# Side-chain requirements of a minibinder against 5-formyltetrahydrofolate cyclo-ligase

A protein surface that mixes hydrophobic and charged groups makes conflicting demands on a binder. Nonpolar side chains must be covered closely enough to exclude water, while any charge or backbone amide buried in the process needs a new partner. The site considered here poses this problem. It belongs to 5-formyltetrahydrofolate cyclo-ligase from Eubacteriales, an enzyme of folate metabolism. All structures and effects on binding described below are computed predictions, not measurements.

The target sequence is: MGISVTSKADLRKKVLELRKNLTEEETAGWDQAICQKIKNLGLEKQYGTIYCYISVRGETGTEALIRWYLEQGLKVAVPRVKGREMAFYYIDCFEDLEPGCFGIPEPKKSCMTAEETDAPVIVPGVAFSERFERTGYGAGYYDRFFEKEPQHRKIAICYDFQIAEAIAVDQYDVLMDQIITPGRELSRL

The starting design, a minibinder of 66 residues, is: KNLTNEEFKHLFRLADIFWEKHRDAFEKGEMSVEELSEELQKYAEKHVKEELRLDFYQLFYQEYIQ

The binder has three helices. Helix 1 lies against target L16 and K20, while helices 2 and 3 surround F102, an aromatic residue in a target loop. Binder D55 and E63 form salt bridges with target R57 and R12, respectively, and the binder's last residues reach target A139, Y141 and Y142. Every swap is made in the binder, and each design is built from, and compared with, the best design so far.

## The N-terminal contacts and the enclosure of target F102

The first design, N2Y/Y61L, is predicted to destabilize the complex strongly. In the starting design, binder N2 hydrogen-bonds to target R57 from the N-terminal loop, and Y61 in helix 3 rests against target F102 and I104. The variant cannot be placed reliably on the target, so its contacts are unknown. Loss of either the small amide or the broad aromatic face could be responsible.

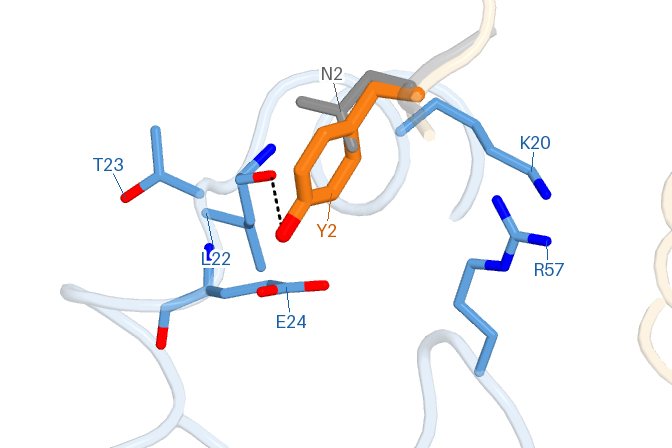
The N2Y swap near target K20, L22 and R57, with the old side chain in gray, the new one in orange and target residues in blue. Each close-up shows one of several predicted models, with close polar atoms joined by dashes; a bond that most other predictions lack is treated as absent in the text.

F8Y/I65Y is also predicted to destabilize the complex severely, leaving no dependable model of the bound state. Binder F8 in helix 1 originally covers target L16 and K20, and I65 at the end of helix 3 meets target F102 and Y141. Both swaps bring a hydroxyl into a largely nonpolar contact, and the second also adds considerable bulk.

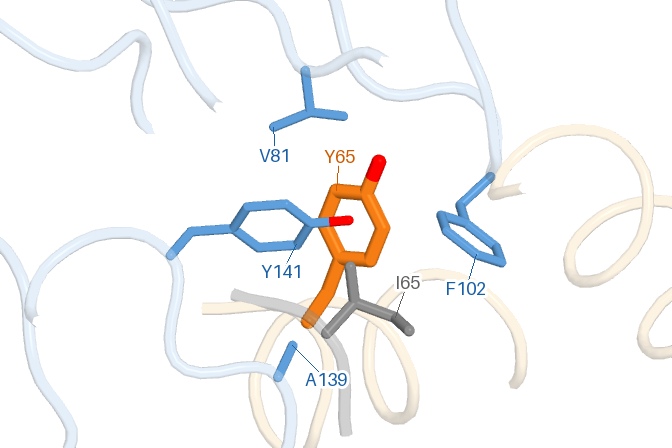
The I65Y swap among target V81, F102, A139 and Y141.

For N5R/L54F, the prediction is a less stable complex. Binder N5 in helix 1 lies against target K20, whereas arginine forms a salt bridge with target E17. In helix 3, L54 only grazes target G103, and phenylalanine finds no lasting partner. Binder V33 gains contact with target C101, but binder Q58 loses both its hydrogen bond to the target G103 backbone and its contact with target I104. A surface salt bridge, which competes with water, may be too little compensation.

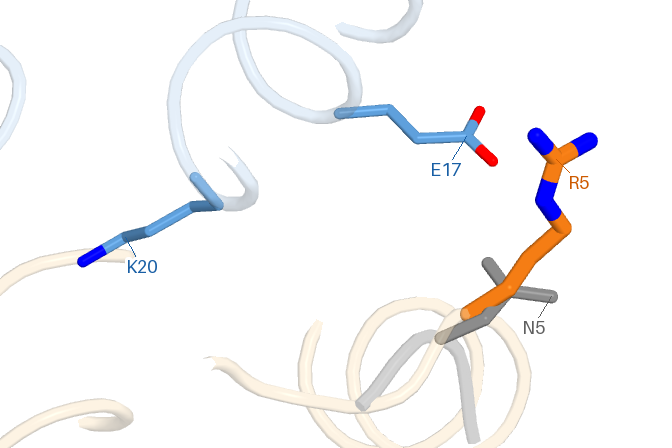
The N5R swap beside target E17 and K20.

Combining F60K/I65S is predicted to destabilize the complex greatly. Both original helix 3 residues touch target F102, and binder I65 also reaches target Y141. No trustworthy arrangement emerges for the variant, but a charged lysine and a short, polar serine are plausibly poor covers for aromatic rings.

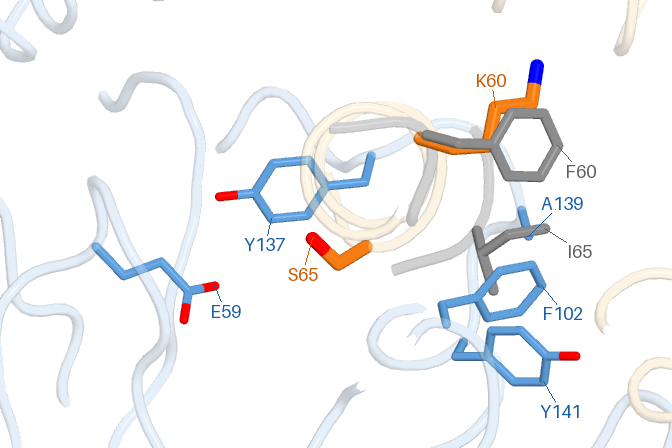
The F60K/I65S variant laid onto the earlier design's pose, with target E59, F102, Y137, A139 and Y141.

The single swap V33W is predicted to destabilize the complex sharply. Binder V33 in helix 2 fits against target V81, K82 and F102, and with tryptophan there the binder's placement becomes uncertain. Here the effect belongs to one position, and the likely reason is that an indole ring is too large for a space suited to valine.

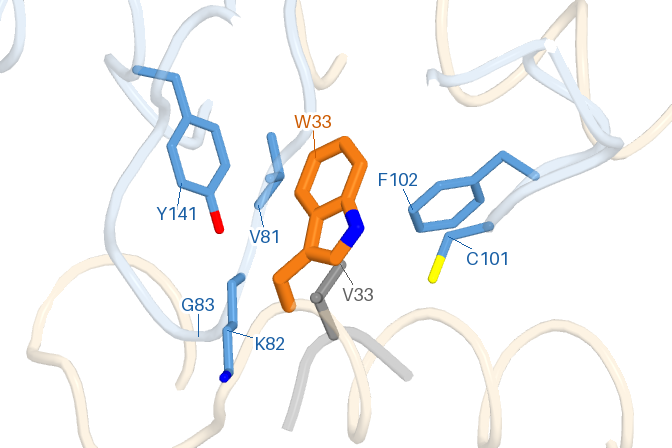
The V33W swap among target V81, K82, G83, C101, F102 and Y141.

A large predicted destabilization likewise follows N2T/F60W, for which no bound position is well defined. Threonine may be too short to reproduce the hydrogen bond from binder N2 to target R57. Tryptophan keeps the aromatic character of binder F60 but may not fit against target F102. The design does not separate these possibilities.

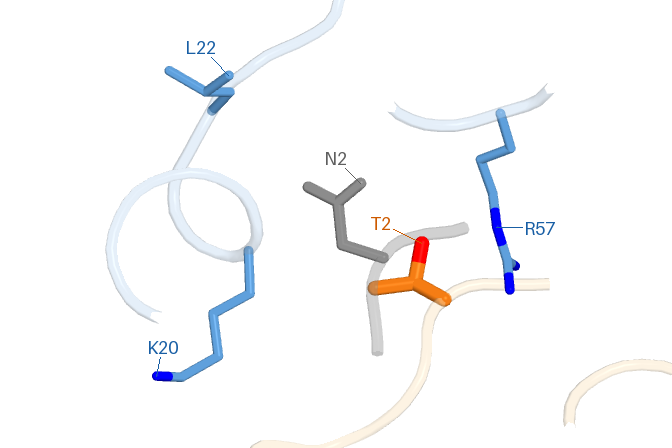
The N2T swap near target K20, L22 and R57.

F8Y/L40V leaves predicted stability essentially unchanged. Binder Y8 keeps the contact with target K20 but not with L16, and V40 in helix 2 still touches target F102, as leucine does. The backbone hydrogen bond with target A139 passes from binder Y64 to I65, while binder V33 loses target V81 and K82. The pair is not retained, but its tolerance suggests that I65Y is the more damaging half of F8Y/I65Y.

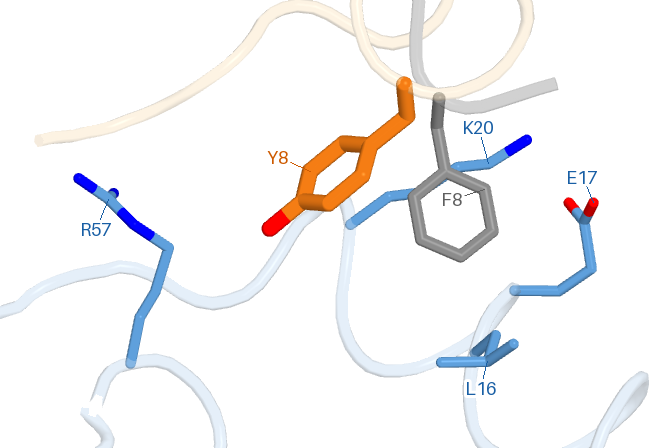
The F8Y swap beside target L16, E17, K20 and R57.

On its own, L36Y is predicted to destabilize the complex strongly. Binder L36 in helix 2 is another of the side chains enclosing target F102. The variant yields no reliable geometry, so the explanation is an inference: a longer, rigid ring tipped with a hydroxyl probably cannot occupy the space that leucine fills.

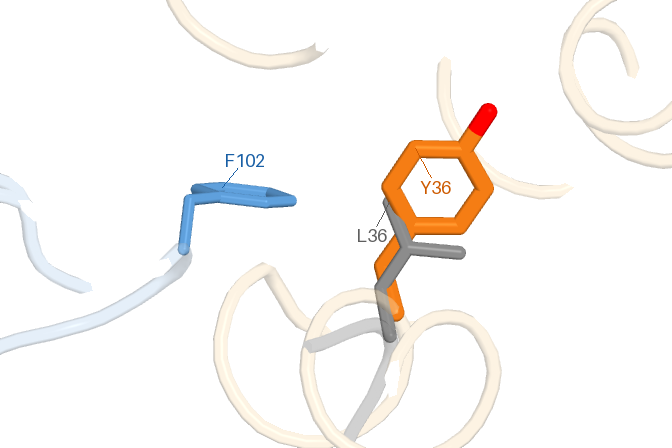
The L36Y swap next to target F102.

With S37T/F60Y, the complex is again predicted to be far less stable, and its structure is unresolved. Binder S37 in helix 2 sits against target C101 and F102 and hydrogen-bonds to the backbone of the latter, which binder F60 also touches. The swaps add only a methyl group and a hydroxyl, suggesting that at least one of these positions has little room to spare.

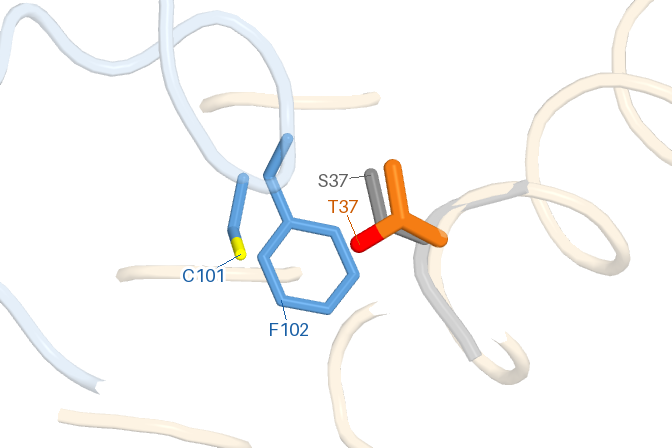
The S37T swap beside target C101 and F102.

## The face of helix 3

E63F/I65Q is predicted to destabilize the complex. Binder E63 gives up its salt bridge with target R12 and its contact with target L16, and the phenylalanine lies instead against target V15 and V126. Binder Q65 keeps target F102 but loses Y141. Elsewhere, binder F8 gains target R19 and binder V33 loses target V81. The cost may come from the redirected side chain at position 63, the polar amide at position 65, or both.

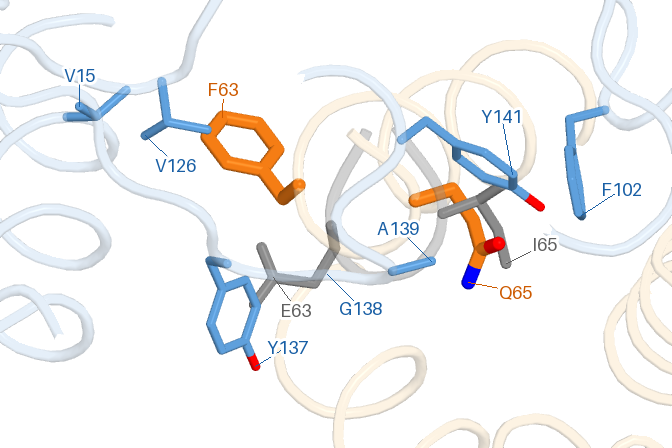
The E63F/I65Q swaps with target V15, F102, V126 and Y141.

Y61I/E63Y is predicted to destabilize the complex by a wide margin. It replaces the ring that covers target F102 and I104 and the carboxylate that pairs with target R12, and the new contacts cannot be established. Both designs that put an aliphatic residue at binder position 61 fare badly, which is consistent with a need for the ring, although each carries a second swap.

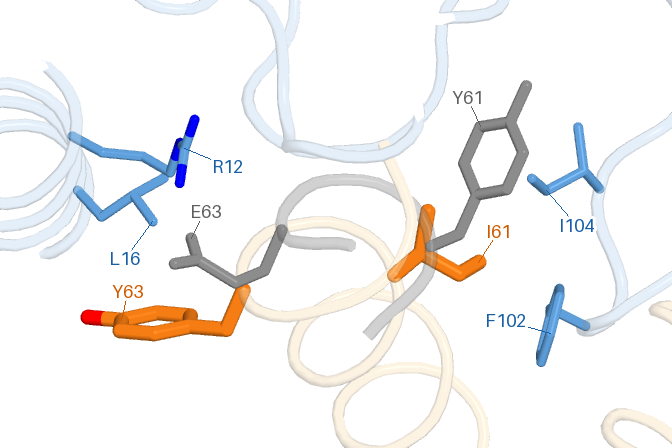
The Y61I/E63Y swaps with target R12, L16, F102 and I104.

The predicted effect of L54Q/Y57I is neutral. Binder position 54 loses its glancing contact with target G103, while isoleucine takes over the contact of binder Y57 with target F102, so a ring appears dispensable there. Binder N2 gains target N21, and binder Q58 loses its links to target G103 and I104. Those same losses occur with N5R/L54F, so they are unlikely to explain that result alone. The starting design remains the best design so far.

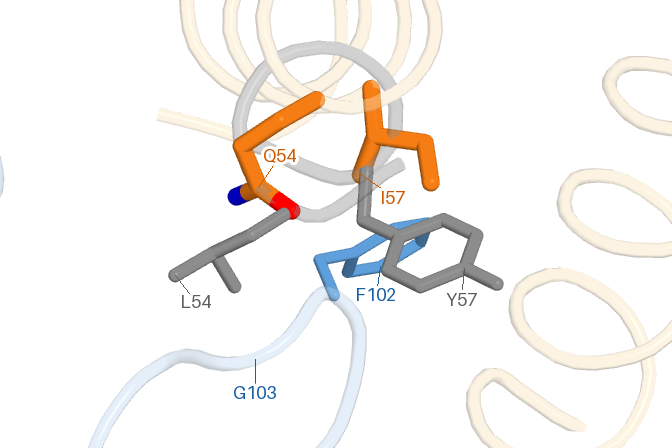
The L54Q/Y57I swaps near target F102 and G103.

## Helix 1 and the polar contacts of the C-terminal segment

F12M/K21E is predicted to stabilize the complex. Both positions are in helix 1. Binder F12 rests on target L16, which methionine only brushes, and neither residue at position 21 contacts the target steadily. The gains lie elsewhere: binder D16 forms a salt bridge with target K13, binder V33 reaches target Y141, and the backbone of binder E63 hydrogen-bonds to target R12. Binder N5 and Q58 lose contact with target K20 and I104, respectively.

A flexible methionine may let the helix settle differently, and a more negative binder may suit this lysine- and arginine-rich surface, but neither swap can be credited alone. Both are carried forward in the new best design so far.

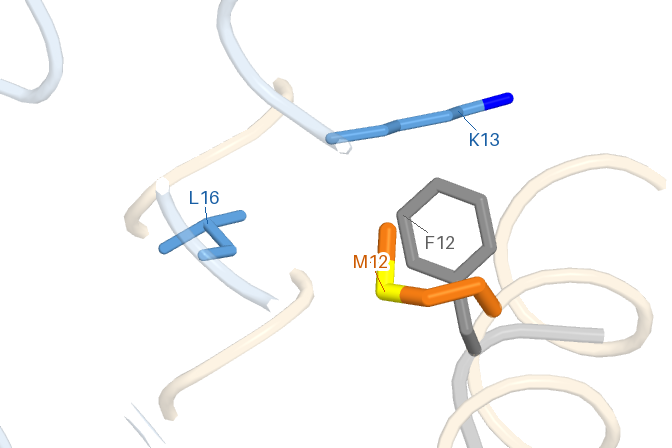
The F12M swap beside target K13 and L16.

Against this background, R23Q/Q58H makes no appreciable difference to predicted stability. Binder R23 in helix 1 has a marginal contact with target Y137 that glutamine lacks. Histidine at position 58 stays against target V56 but drops the hydrogen bond to the target G103 backbone, a further sign that this bond is not essential. Neither swap is kept.

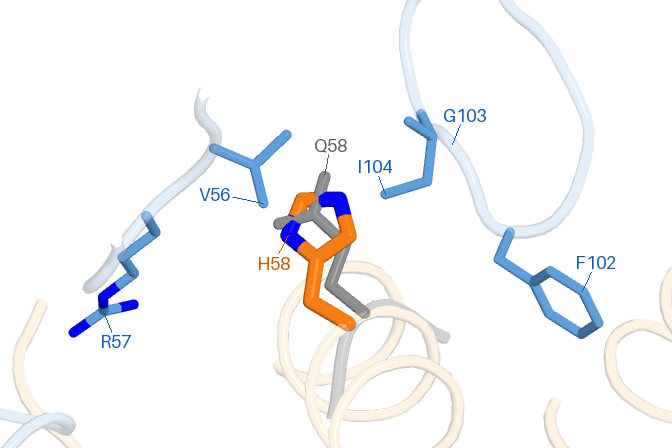
The Q58H swap among target V56, R57, F102, G103 and I104.

L54N/Q66R is predicted neither to stabilize nor to destabilize the complex noticeably. Binder position 54 again loses its light touch on target G103. At the C terminus, arginine turns the hydrogen bond with target E59 into a salt bridge, keeps target P124 and R134, and adds contact with target Y53 and a hydrogen bond to the target I54 backbone. Meanwhile, binder F26 and Q58 lose hydrogen bonds to target R84 and G103, and binder Y57 leaves target F102. The gains and losses may cancel, and the design is set aside.

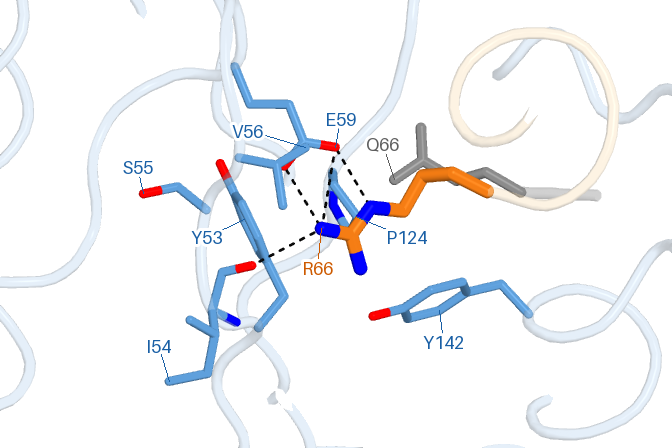
The Q66R swap among target Y53, I54, E59, P124 and Y142.

E63V alone is predicted to stabilize the complex. The glutamate in helix 3 lies against target R12, K13 and L16, with a salt bridge and a backbone hydrogen bond to R12, whereas valine simply rests against that arginine. Binder D16 switches its salt bridge from target K13 to R12, binder M12 settles on target L16, and binder Q58 regains target I104, although binder Q66 loses its backbone hydrogen bond to target R134.

A compact nonpolar residue may avoid the cost of partly burying a carboxylate while binder D16 satisfies the arginine. The earlier aromatic replacements are much larger and come with other swaps, so they do not contradict this reading. E63V joins the best design so far.

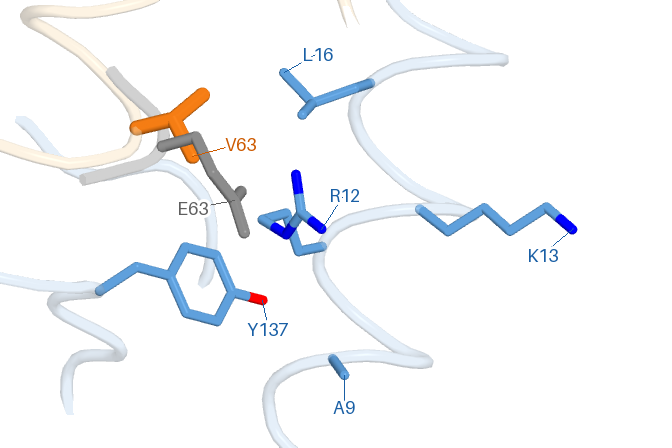
The E63V swap near target A9, R12, K13, L16 and Y137.

## Helix 2 behind the contact surface

With Y43V/A44G, the prediction is a more stable complex, and both swaps are kept. Neither helix 2 position has a persistent target contact before or after the change. Binder W19 now touches target A139 and binder Y64 hydrogen-bonds to target R12, while binder V63 loses its contact with that arginine. Smaller side chains may let the binder's helices shift, but glycine usually weakens a helix, and the contacts do not establish a cause.

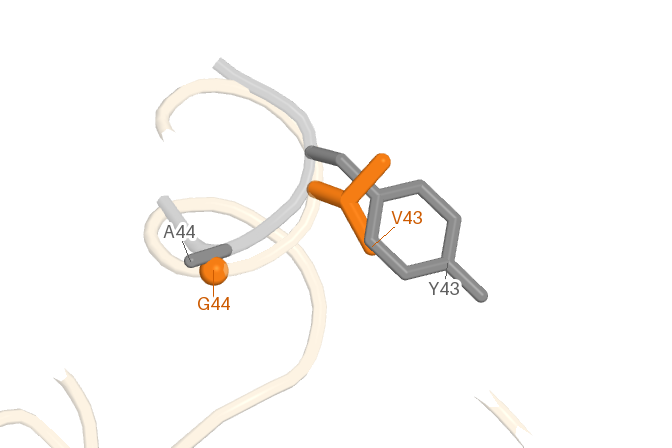
The Y43V/A44G swaps, with no target residue close enough to be drawn.

## The interface as a whole

The best design overall carries F12M/K21E/Y43V/A44G/E63V, which together are predicted to stabilize the complex greatly relative to the start. Its interface is modelled with confidence.

Its sequence is: KNLTNEEFKHLMRLADIFWEEHRDAFEKGEMSVEELSEELQKVGEKHVKEELRLDFYQLFYQVYIQ

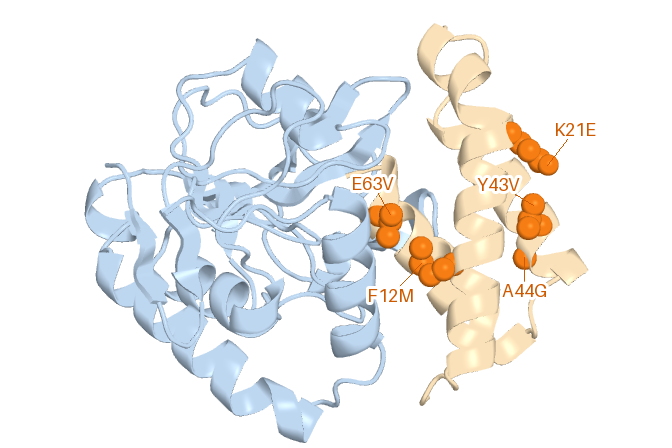
The whole final complex, with the target in pale blue, the binder in pale orange and the side chains that differ from the start as orange spheres.

The predictions favor a closely fitted, mostly nonpolar enclosure of target F102, built from binder V33, L36, S37, L40, Y57, F60, Y61 and I65. The evidence is most direct at positions 33 and 36, where aliphatic residues are strongly preferred to the larger aromatics tried. Paired swaps suggest keeping serine at 37, phenylalanine at 60, tyrosine at 61 and isoleucine at 65. Positions 40 and 57 appear to accept smaller hydrophobic residues.

Around this core, the favored design covers target L16 with binder F8, M12 and a small nonpolar residue at 63, and meets target R12 with the carboxylate of binder D16 and a hydrogen bond from Y64. Binder D55 pairs with target R57, and the C-terminal backbone hydrogen-bonds along target A139 to Y142. Away from the contact surface, binder E21, V43 and G44 are favored as members of their respective pairs.

The predictions argue against adding bulk or polarity around target F102, and against assuming that a new salt bridge at the periphery will strengthen binding.